# Mutating a minibinder against the HigB toxin

The target is a bacterial HigB family toxin from a type II toxin-antitoxin system.

Target sequence: MHIISYKKIQEFCKKHAGASHSLQHWYRIVKHESFTTFADVKHLFPSADQVGNFVVFNIGGNKYRLIAFIRYPLKRLFIRHILTHDEYNREKWKEDLWFRSSNN

Starting 87-residue binder: NLYLRRELRKTERAIYALFVKLKPIEARQDRVAGRVARSKARNGGKGDPKDVAELAVVDAMVDDVEAQMYPLMFRIMVLEKQIAASQ

The predicted pose of the binder on its target:
């Protein structure tokens, strides 16, 4: 998958240095994969979840969440949010227009 | 609806053009980042100032192209929803 963008990973890791190893590992795996459906994502990442039109990845066990929009025909993955567990649970990320415009 | 499908194709062509434009810029970014990393290894953590400055320029070029992709992708999502609702 072509990942847009690595900059979001860099910015999160500046604030959360402990996330760097896990995010770099996720990035290398996903960069070399060609997902055609969410089933392909779930097979490789069993803890991944489909939430509306977003795919949510567990990073570093349960410490972090990476929220992506995946355009399977384009082989593109757009990183929308990278959050701590607590930030994810506050659900402010659901205010993202990419989430709201596609749900209902 | 022919209008919505034409707008979708136009927007898809626009984002595809950005994907093509980005590819050589990312290749240059990788090369310059490699030079900076090797220079830091030889210079006790300091990169060659010329390569560090070039990396900053290339990073900004990547950021600019990628920033243009987000509104186009969002428009594609909206157009696809409108087409599906019109069937």
């Amino acid at each position: 998958m072509h990942i847009i963008s690595y900059k979001k990973i860099q910015e999160f890791c500046k604030k959360h240095a402990g996330a760097s190893h896990s995010l770099q590992h996720w990035y290398r795996i996903v960069k070399h994969e060609s997902f055609t459906t969410f089933a392909d994502v779930k097979h490789l990442f069993p803890s991944a979840d489909q939430v509306g039109n977003f795919v949510v990845f567990n990073i570093g066990g349960n410490k972090y969440r990476l929220i992506a929009f995946i355009r399977y025909p384009l082989k593109r993955l757009f990183i929308r949010h990278i959050l701590t567990h607590d930030e994810y649970n506050r659900e402010k990320w659901k205010e993202d227009l990419w989430f709201r415009s596609s749900n209902n | 609806n022919l209008y919505l499908r034409r707008e979708l194709r136009k927007t898809e062509r626009a984002i595809y053009a950005l994907f093509v434009k980005l590819k050589p810029i990312e290749a240059r970014q990788d090369r310059v980042a490699g030079r900076v990393a090797r220079s830091k290894a030889r210079n006790g953590g300091k990169g060659d100032p010329k390569d560090v400055a070039e990396l900053a320029v290339v990073d900004a070029m990547v950021d600019d192209v990628e920033a243009q992709m987000y509104p186009l992708m969002f428009r594609i999502m909206v157009l696809e929803k409108q087409i599906a609702a019109s069937q």

The target's site combines nonpolar strand residues (Ile4, Phe69, Phe78) with Leu97 and Trp98 in a loop, alongside positively charged Lys7, Lys8, Arg71, Arg76 and Arg80. All structures and outcomes here are computed rather than measured. Each design mutates the running best binder, initially the starting sequence.

## Asp63→Trp + Phe74→Tyr + Glu80→Lys

Binder Asp63 and Glu80 form salt bridges with target Lys7 and Arg71, while Phe74 rests on target Leu97 and Trp98. What happens when all three change?

The design ranks far lower. Trp63 touches target Lys7 and Gln10, and Tyr74 keeps its partners, but both bridges vanish and Lys80 probably repels target Arg71.

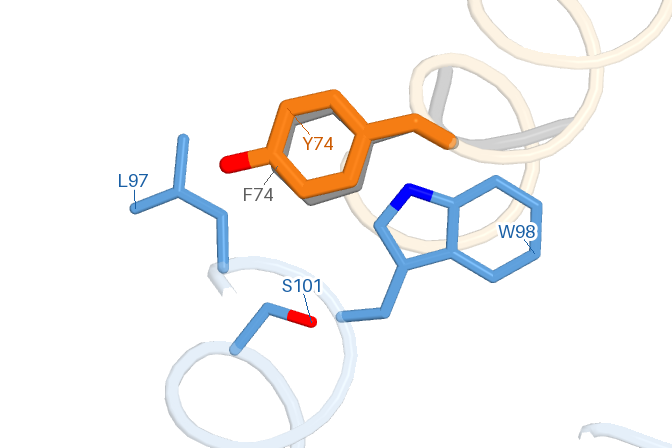
Phe74→Tyr beside target Leu97 and Trp98, with the old side chain gray, the new orange and the target blue. In every panel, a dashed line is a polar contact in that particular model; a bond that most other predictions lack is treated as absent in the text.

## Phe74→Trp + Glu80→Asp

How does the binder fare with a larger ring at target Leu97 and Trp98 and a shorter acid at target Arg71?

It ranks much lower, with no reliable placement on the target. The ring may crowd the loop, or the acid fall short.

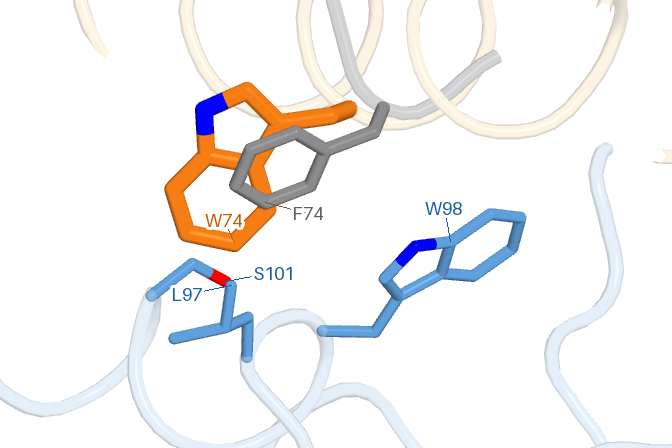
Phe74→Trp beside target Leu97 and Trp98.

## Phe74→Met + Lys81→Arg

Binder Lys81 hydrogen-bonds to target Ser101's backbone and touches Asn104. What if it becomes arginine while the ring against target Leu97 and Trp98 becomes methionine?

The pair ranks far lower, and its pose is uncertain. Flexible methionine may replace a flat ring poorly.

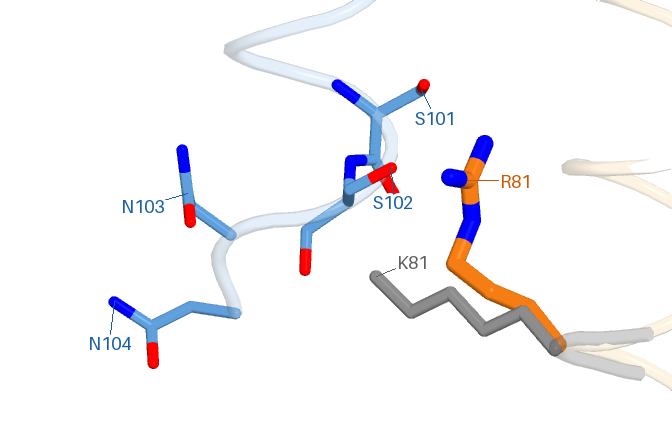
Lys81→Arg overlaid on the earlier pose, near target Ser101 and Asn104.

## Phe19→Tyr + Lys23→Arg + Tyr70→Glu

Binder Phe19 touches target Leu74 and Arg76, Lys23 has no steady partner, and Tyr70 covers target Ile4, Phe78 and Trp98. Where do these mutations lead?

The rank is about unchanged, so the start remains the running best. Tyr19 hydrogen-bonds to target Arg76, and Glu70 bridges to target Lys8 and Arg80, perhaps offsetting lost ring packing.

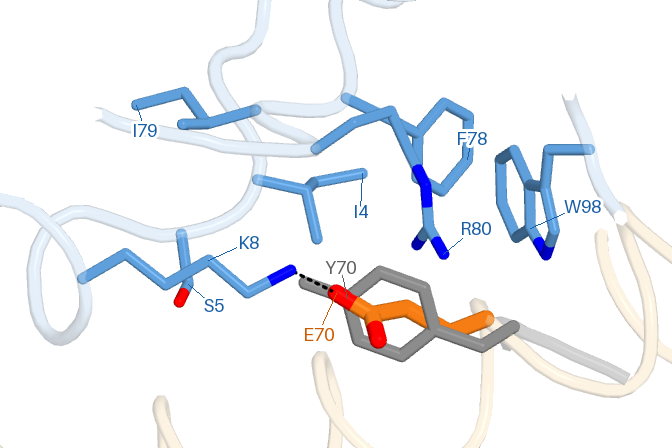
Tyr70→Glu among target Lys8, Phe78, Arg80 and Trp98.

## Glu66→Tyr + Phe74→Leu + Glu80→Ile

Binder Glu66 lies against target Ile4 and Ser5. What if it and target Arg71's partner lose their charges, while leucine replaces the ring at target Trp98?

This ranks far lower, without a dependable pose. Losing two acids plausibly hurts at so positive a site.

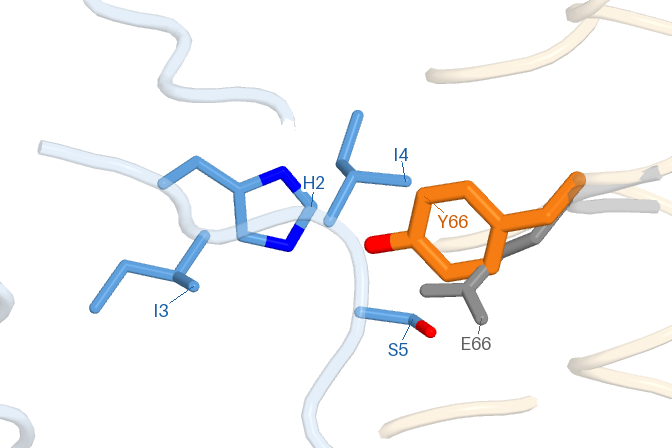
Glu66→Tyr overlaid on the earlier pose, near target Ile4 and Ser5.

## Asp63→Thr + Ile76→Asn + Met77→Phe

Binder Asp63 pairs with target Lys7, Ile76 grazes target Arg71, and Met77 meets target Phe69 and Trp98. How do their replacements fare?

They rank much lower, and no clear pose emerges. The missing charge or the bulkier Phe77 could be responsible.

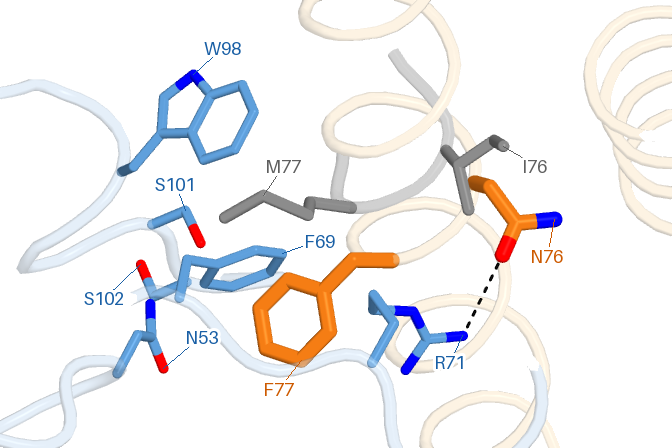
Met77→Phe + Ile76→Asn near target Phe69, Arg71 and Trp98.

## Glu12→Asp + Glu66→Leu

Binder Glu12 brushes target Arg71, and Glu66 contacts target Ile4 and Ser5. What comes of shortening one and making the other nonpolar?

The result ranks far lower, its placement unresolved. Position 66 may prefer a polar side chain, though neither mutation is tested alone.

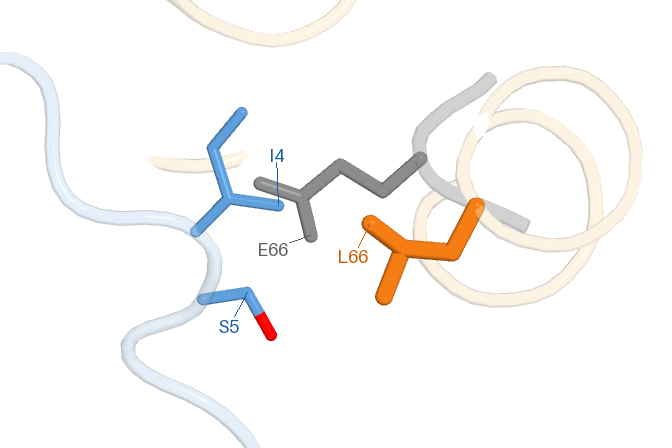
Glu66→Leu beside target Ile4 and Ser5.

## Glu66→Gln + Phe74→Leu + Glu80→Tyr

These binder positions touch target Ile4, Trp98 and Arg71, respectively. How do glutamine, leucine and tyrosine serve there?

Together they rank far lower, with no trustworthy pose. Glutamine preserves shape, but losing two charges and Phe74's ring may outweigh that.

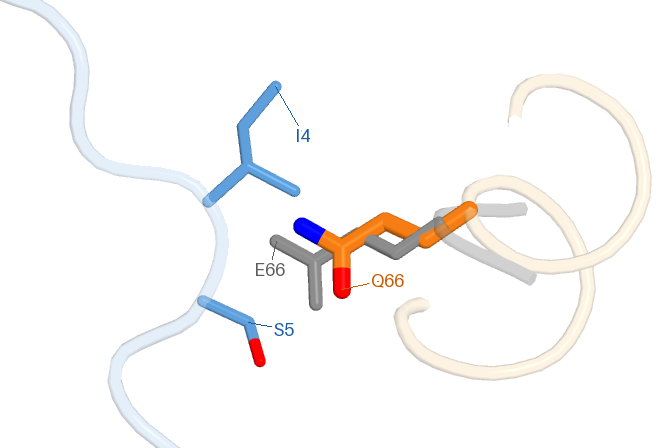
Glu66→Gln overlaid on the earlier pose, near target Ile4 and Ser5.

## Ile15→Leu + Phe19→Tyr + Met69→Ile

Binder Ile15 and Met69 only graze target Phe78, while Phe19 contacts target Leu74 and Arg76. What do three conservative mutations do?

The design ranks higher and becomes the running best. Tyr19 lies against target His2, Ile4 and Arg76, Ile69 settles on target Phe78, and Leu15 skims target Arg76. Binder Glu66 also gains a hydrogen bond to target Ser5. Closer packing over the strands probably helps, but no single mutation can take credit.

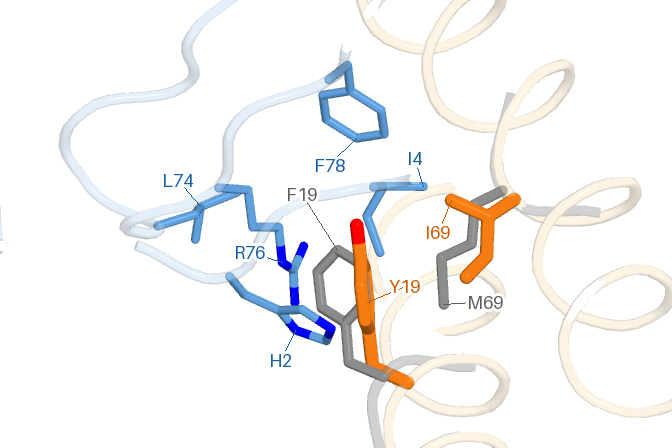
Phe19→Tyr + Met69→Ile near target His2, Ile4, Arg76 and Phe78.

## Tyr19→Phe + Met77→Tyr

What if the binder ring at target His2, Ile4 and Arg76 loses its hydroxyl, and the methionine at target Phe69 and Trp98 becomes tyrosine?

This ranks far lower and lacks a credible pose. Since the start accommodates Phe19, suspicion falls on a bulky ring at 77.

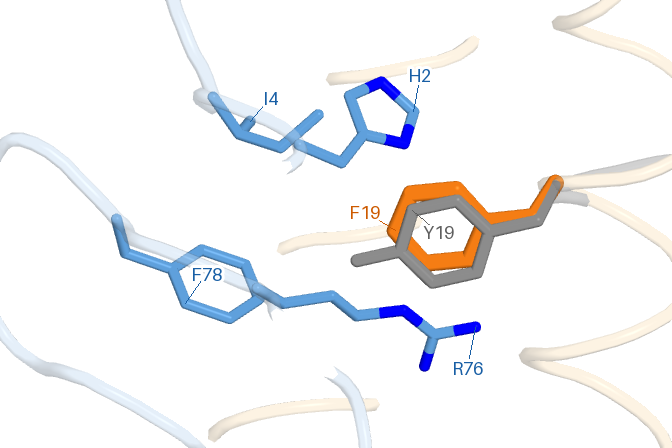
Tyr19→Phe overlaid on the earlier pose, near target His2, Ile4 and Arg76.

## Glu26→Ala + Ile69→Val + Met73→Phe

Binder Glu26 hydrogen-bonds to target His2, Ile69 touches target Phe78, and Met73 nestles among target Phe69, Arg71, Phe78 and Trp98. What follows from shrinking two and enlarging the third?

The design ranks much lower, with its position in doubt. A rigid ring may not fit where methionine bends, and alanine's side chain cannot hydrogen-bond.

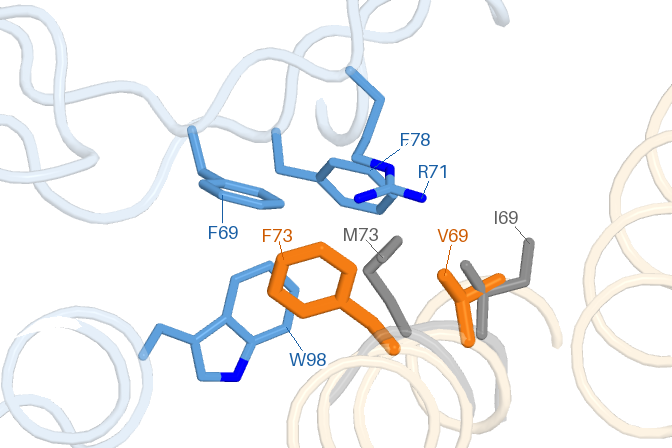
Met73→Phe + Ile69→Val overlaid on the earlier pose, near target Phe69, Phe78 and Trp98.

## Glu26→Asp + Ile76→Ala

Binder Glu26 bonds to target His2, and Ile76 lightly touches target Arg71. How does trimming both turn out?

It ranks far lower, although Asp26 keeps the hydrogen bond. Binder Tyr19 shifts from target His2 to Phe78, and binder Lys81 nears the like-charged target Arg100. These shifts hardly explain so large a drop.

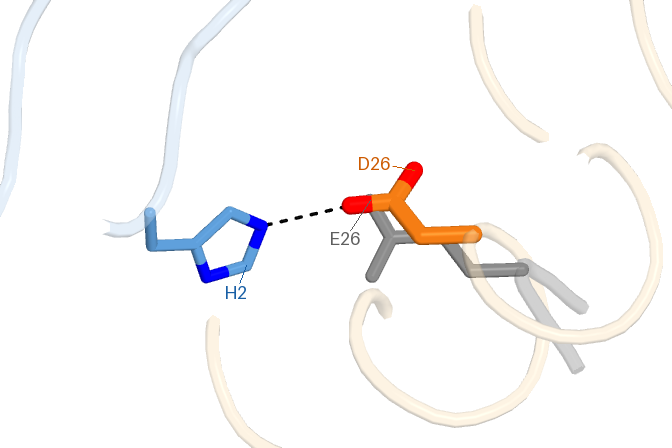
Glu26→Asp beside target His2.

## Leu22→Pro + Met77→Glu

Binder Leu22 grazes target His2, and Met77 rests on target Phe69 and Trp98. What do proline and glutamate bring?

The pair ranks far lower, with no settled pose. Proline may disrupt the first helix, and a charge probably suits the aromatic patch poorly.

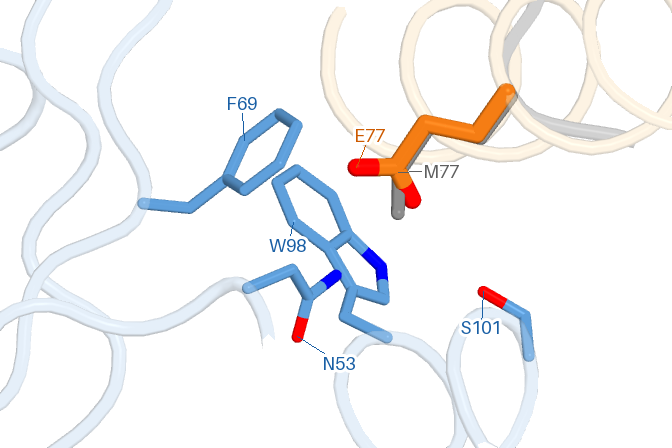
Met77→Glu overlaid on the earlier pose, near target Phe69 and Trp98.

## Tyr19→Asp + Glu66→Gln + Glu80→Trp

Binder Tyr19 and Glu66 share target Ile4, and Glu80 pairs with target Arg71. Where does replacing all three leave the design?

It ranks much lower and cannot be placed reliably. Lost ring packing and the lost salt bridge are both plausible causes.

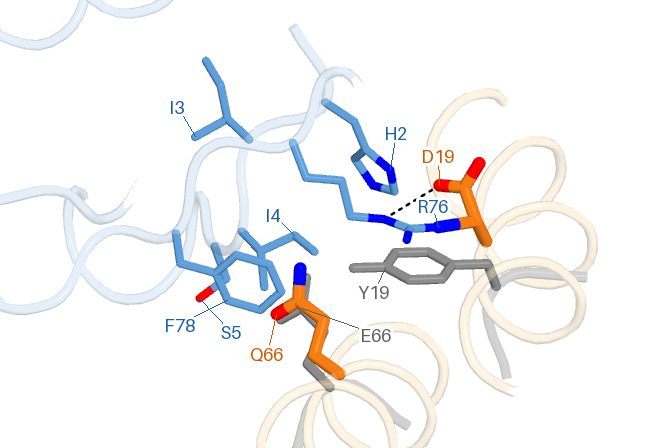
Tyr19→Asp + Glu66→Gln near target His2, Ile4, Ser5 and Arg76.

## Tyr70→Glu + Met77→Leu

Binder Tyr70 covers target Ile4, Phe78 and Trp98, and Met77 meets target Phe69 and Trp98. How do glutamate and leucine compare?

They rank higher and join the running best. Glu70 touches target Ile4 and bridges to Lys8, while Leu77 keeps methionine's partners, though Glu66 loses its bond to target Ser5. Glu70 appeared earlier without a net gain, so the benefit may depend on leucine's compact nonpolar shape or the changed surroundings.

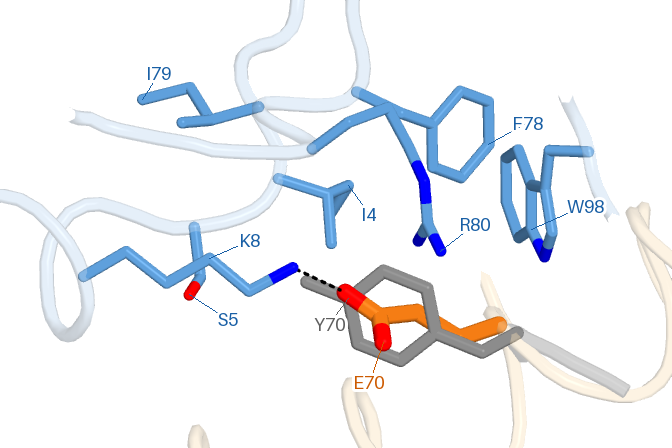
Tyr70→Glu among target Ile4, Lys8, Phe78 and Arg80.

## Tyr16→Ala + Lys23→Arg

Binder Tyr16 just reaches target Arg76, and Lys23 has no lasting contact. Does changing them matter?

The design ranks higher, and both mutations are kept. Neither new residue steadily touches the target, but binder Glu70 adds a bridge to target Arg80, Ile69 reaches target Ile4, and Glu26 presses against target His2. Removing the ring may let the helices settle, though the cause is unclear.

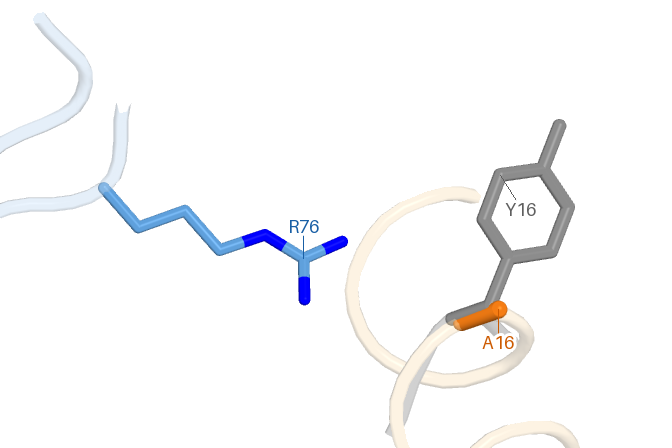
Tyr16→Ala beside target Arg76.

## What this target wants

The overall best carries Ile15→Leu + Tyr16→Ala + Phe19→Tyr + Lys23→Arg + Met69→Ile + Tyr70→Glu + Met77→Leu. It ranks far higher than the start, with a confidently predicted interface.

Final sequence: NLYLRRELRKTERALAALYVKLRPIEARQDRVAGRVARSKARNGGKGDPKDVAELAVVDAMVDDVEAQIEPLMFRILVLEKQIAASQ

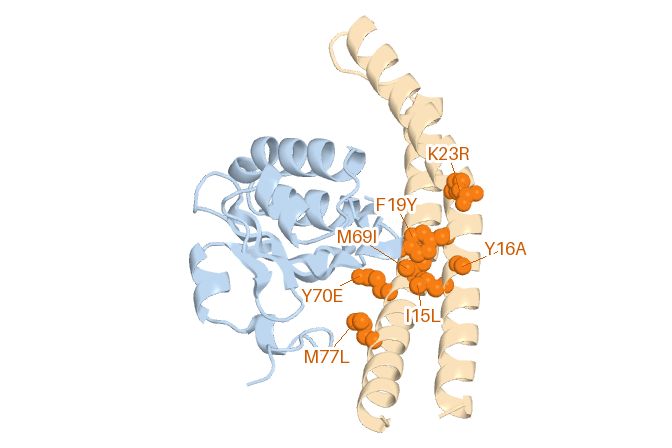
The final complex, with the target pale blue, the binder pale orange and mutated side chains as orange spheres.

The predictions favor a nonpolar core on the binder's second helix: Ile69, flexible Met73, aromatic Phe74 and Leu77, covering target Ile4, Phe69, Phe78, Leu97 and Trp98. They also favor acids at binder 63, 70 and 80, facing target Lys7, the Lys8 and Arg80 pair, and Arg71, with Glu66 retained beside target Ile4. From the first helix, Tyr19 offers a ring to target His2 and Arg76, and Glu26 a hydrogen bond to target His2.

They disfavor designs that remove the acids at binder 63, 66 or 80, replace Phe74, put rings at 73 or 77, or introduce a helical proline and a charge at 77. Because mutations always come in groups here, each individual preference remains an inference.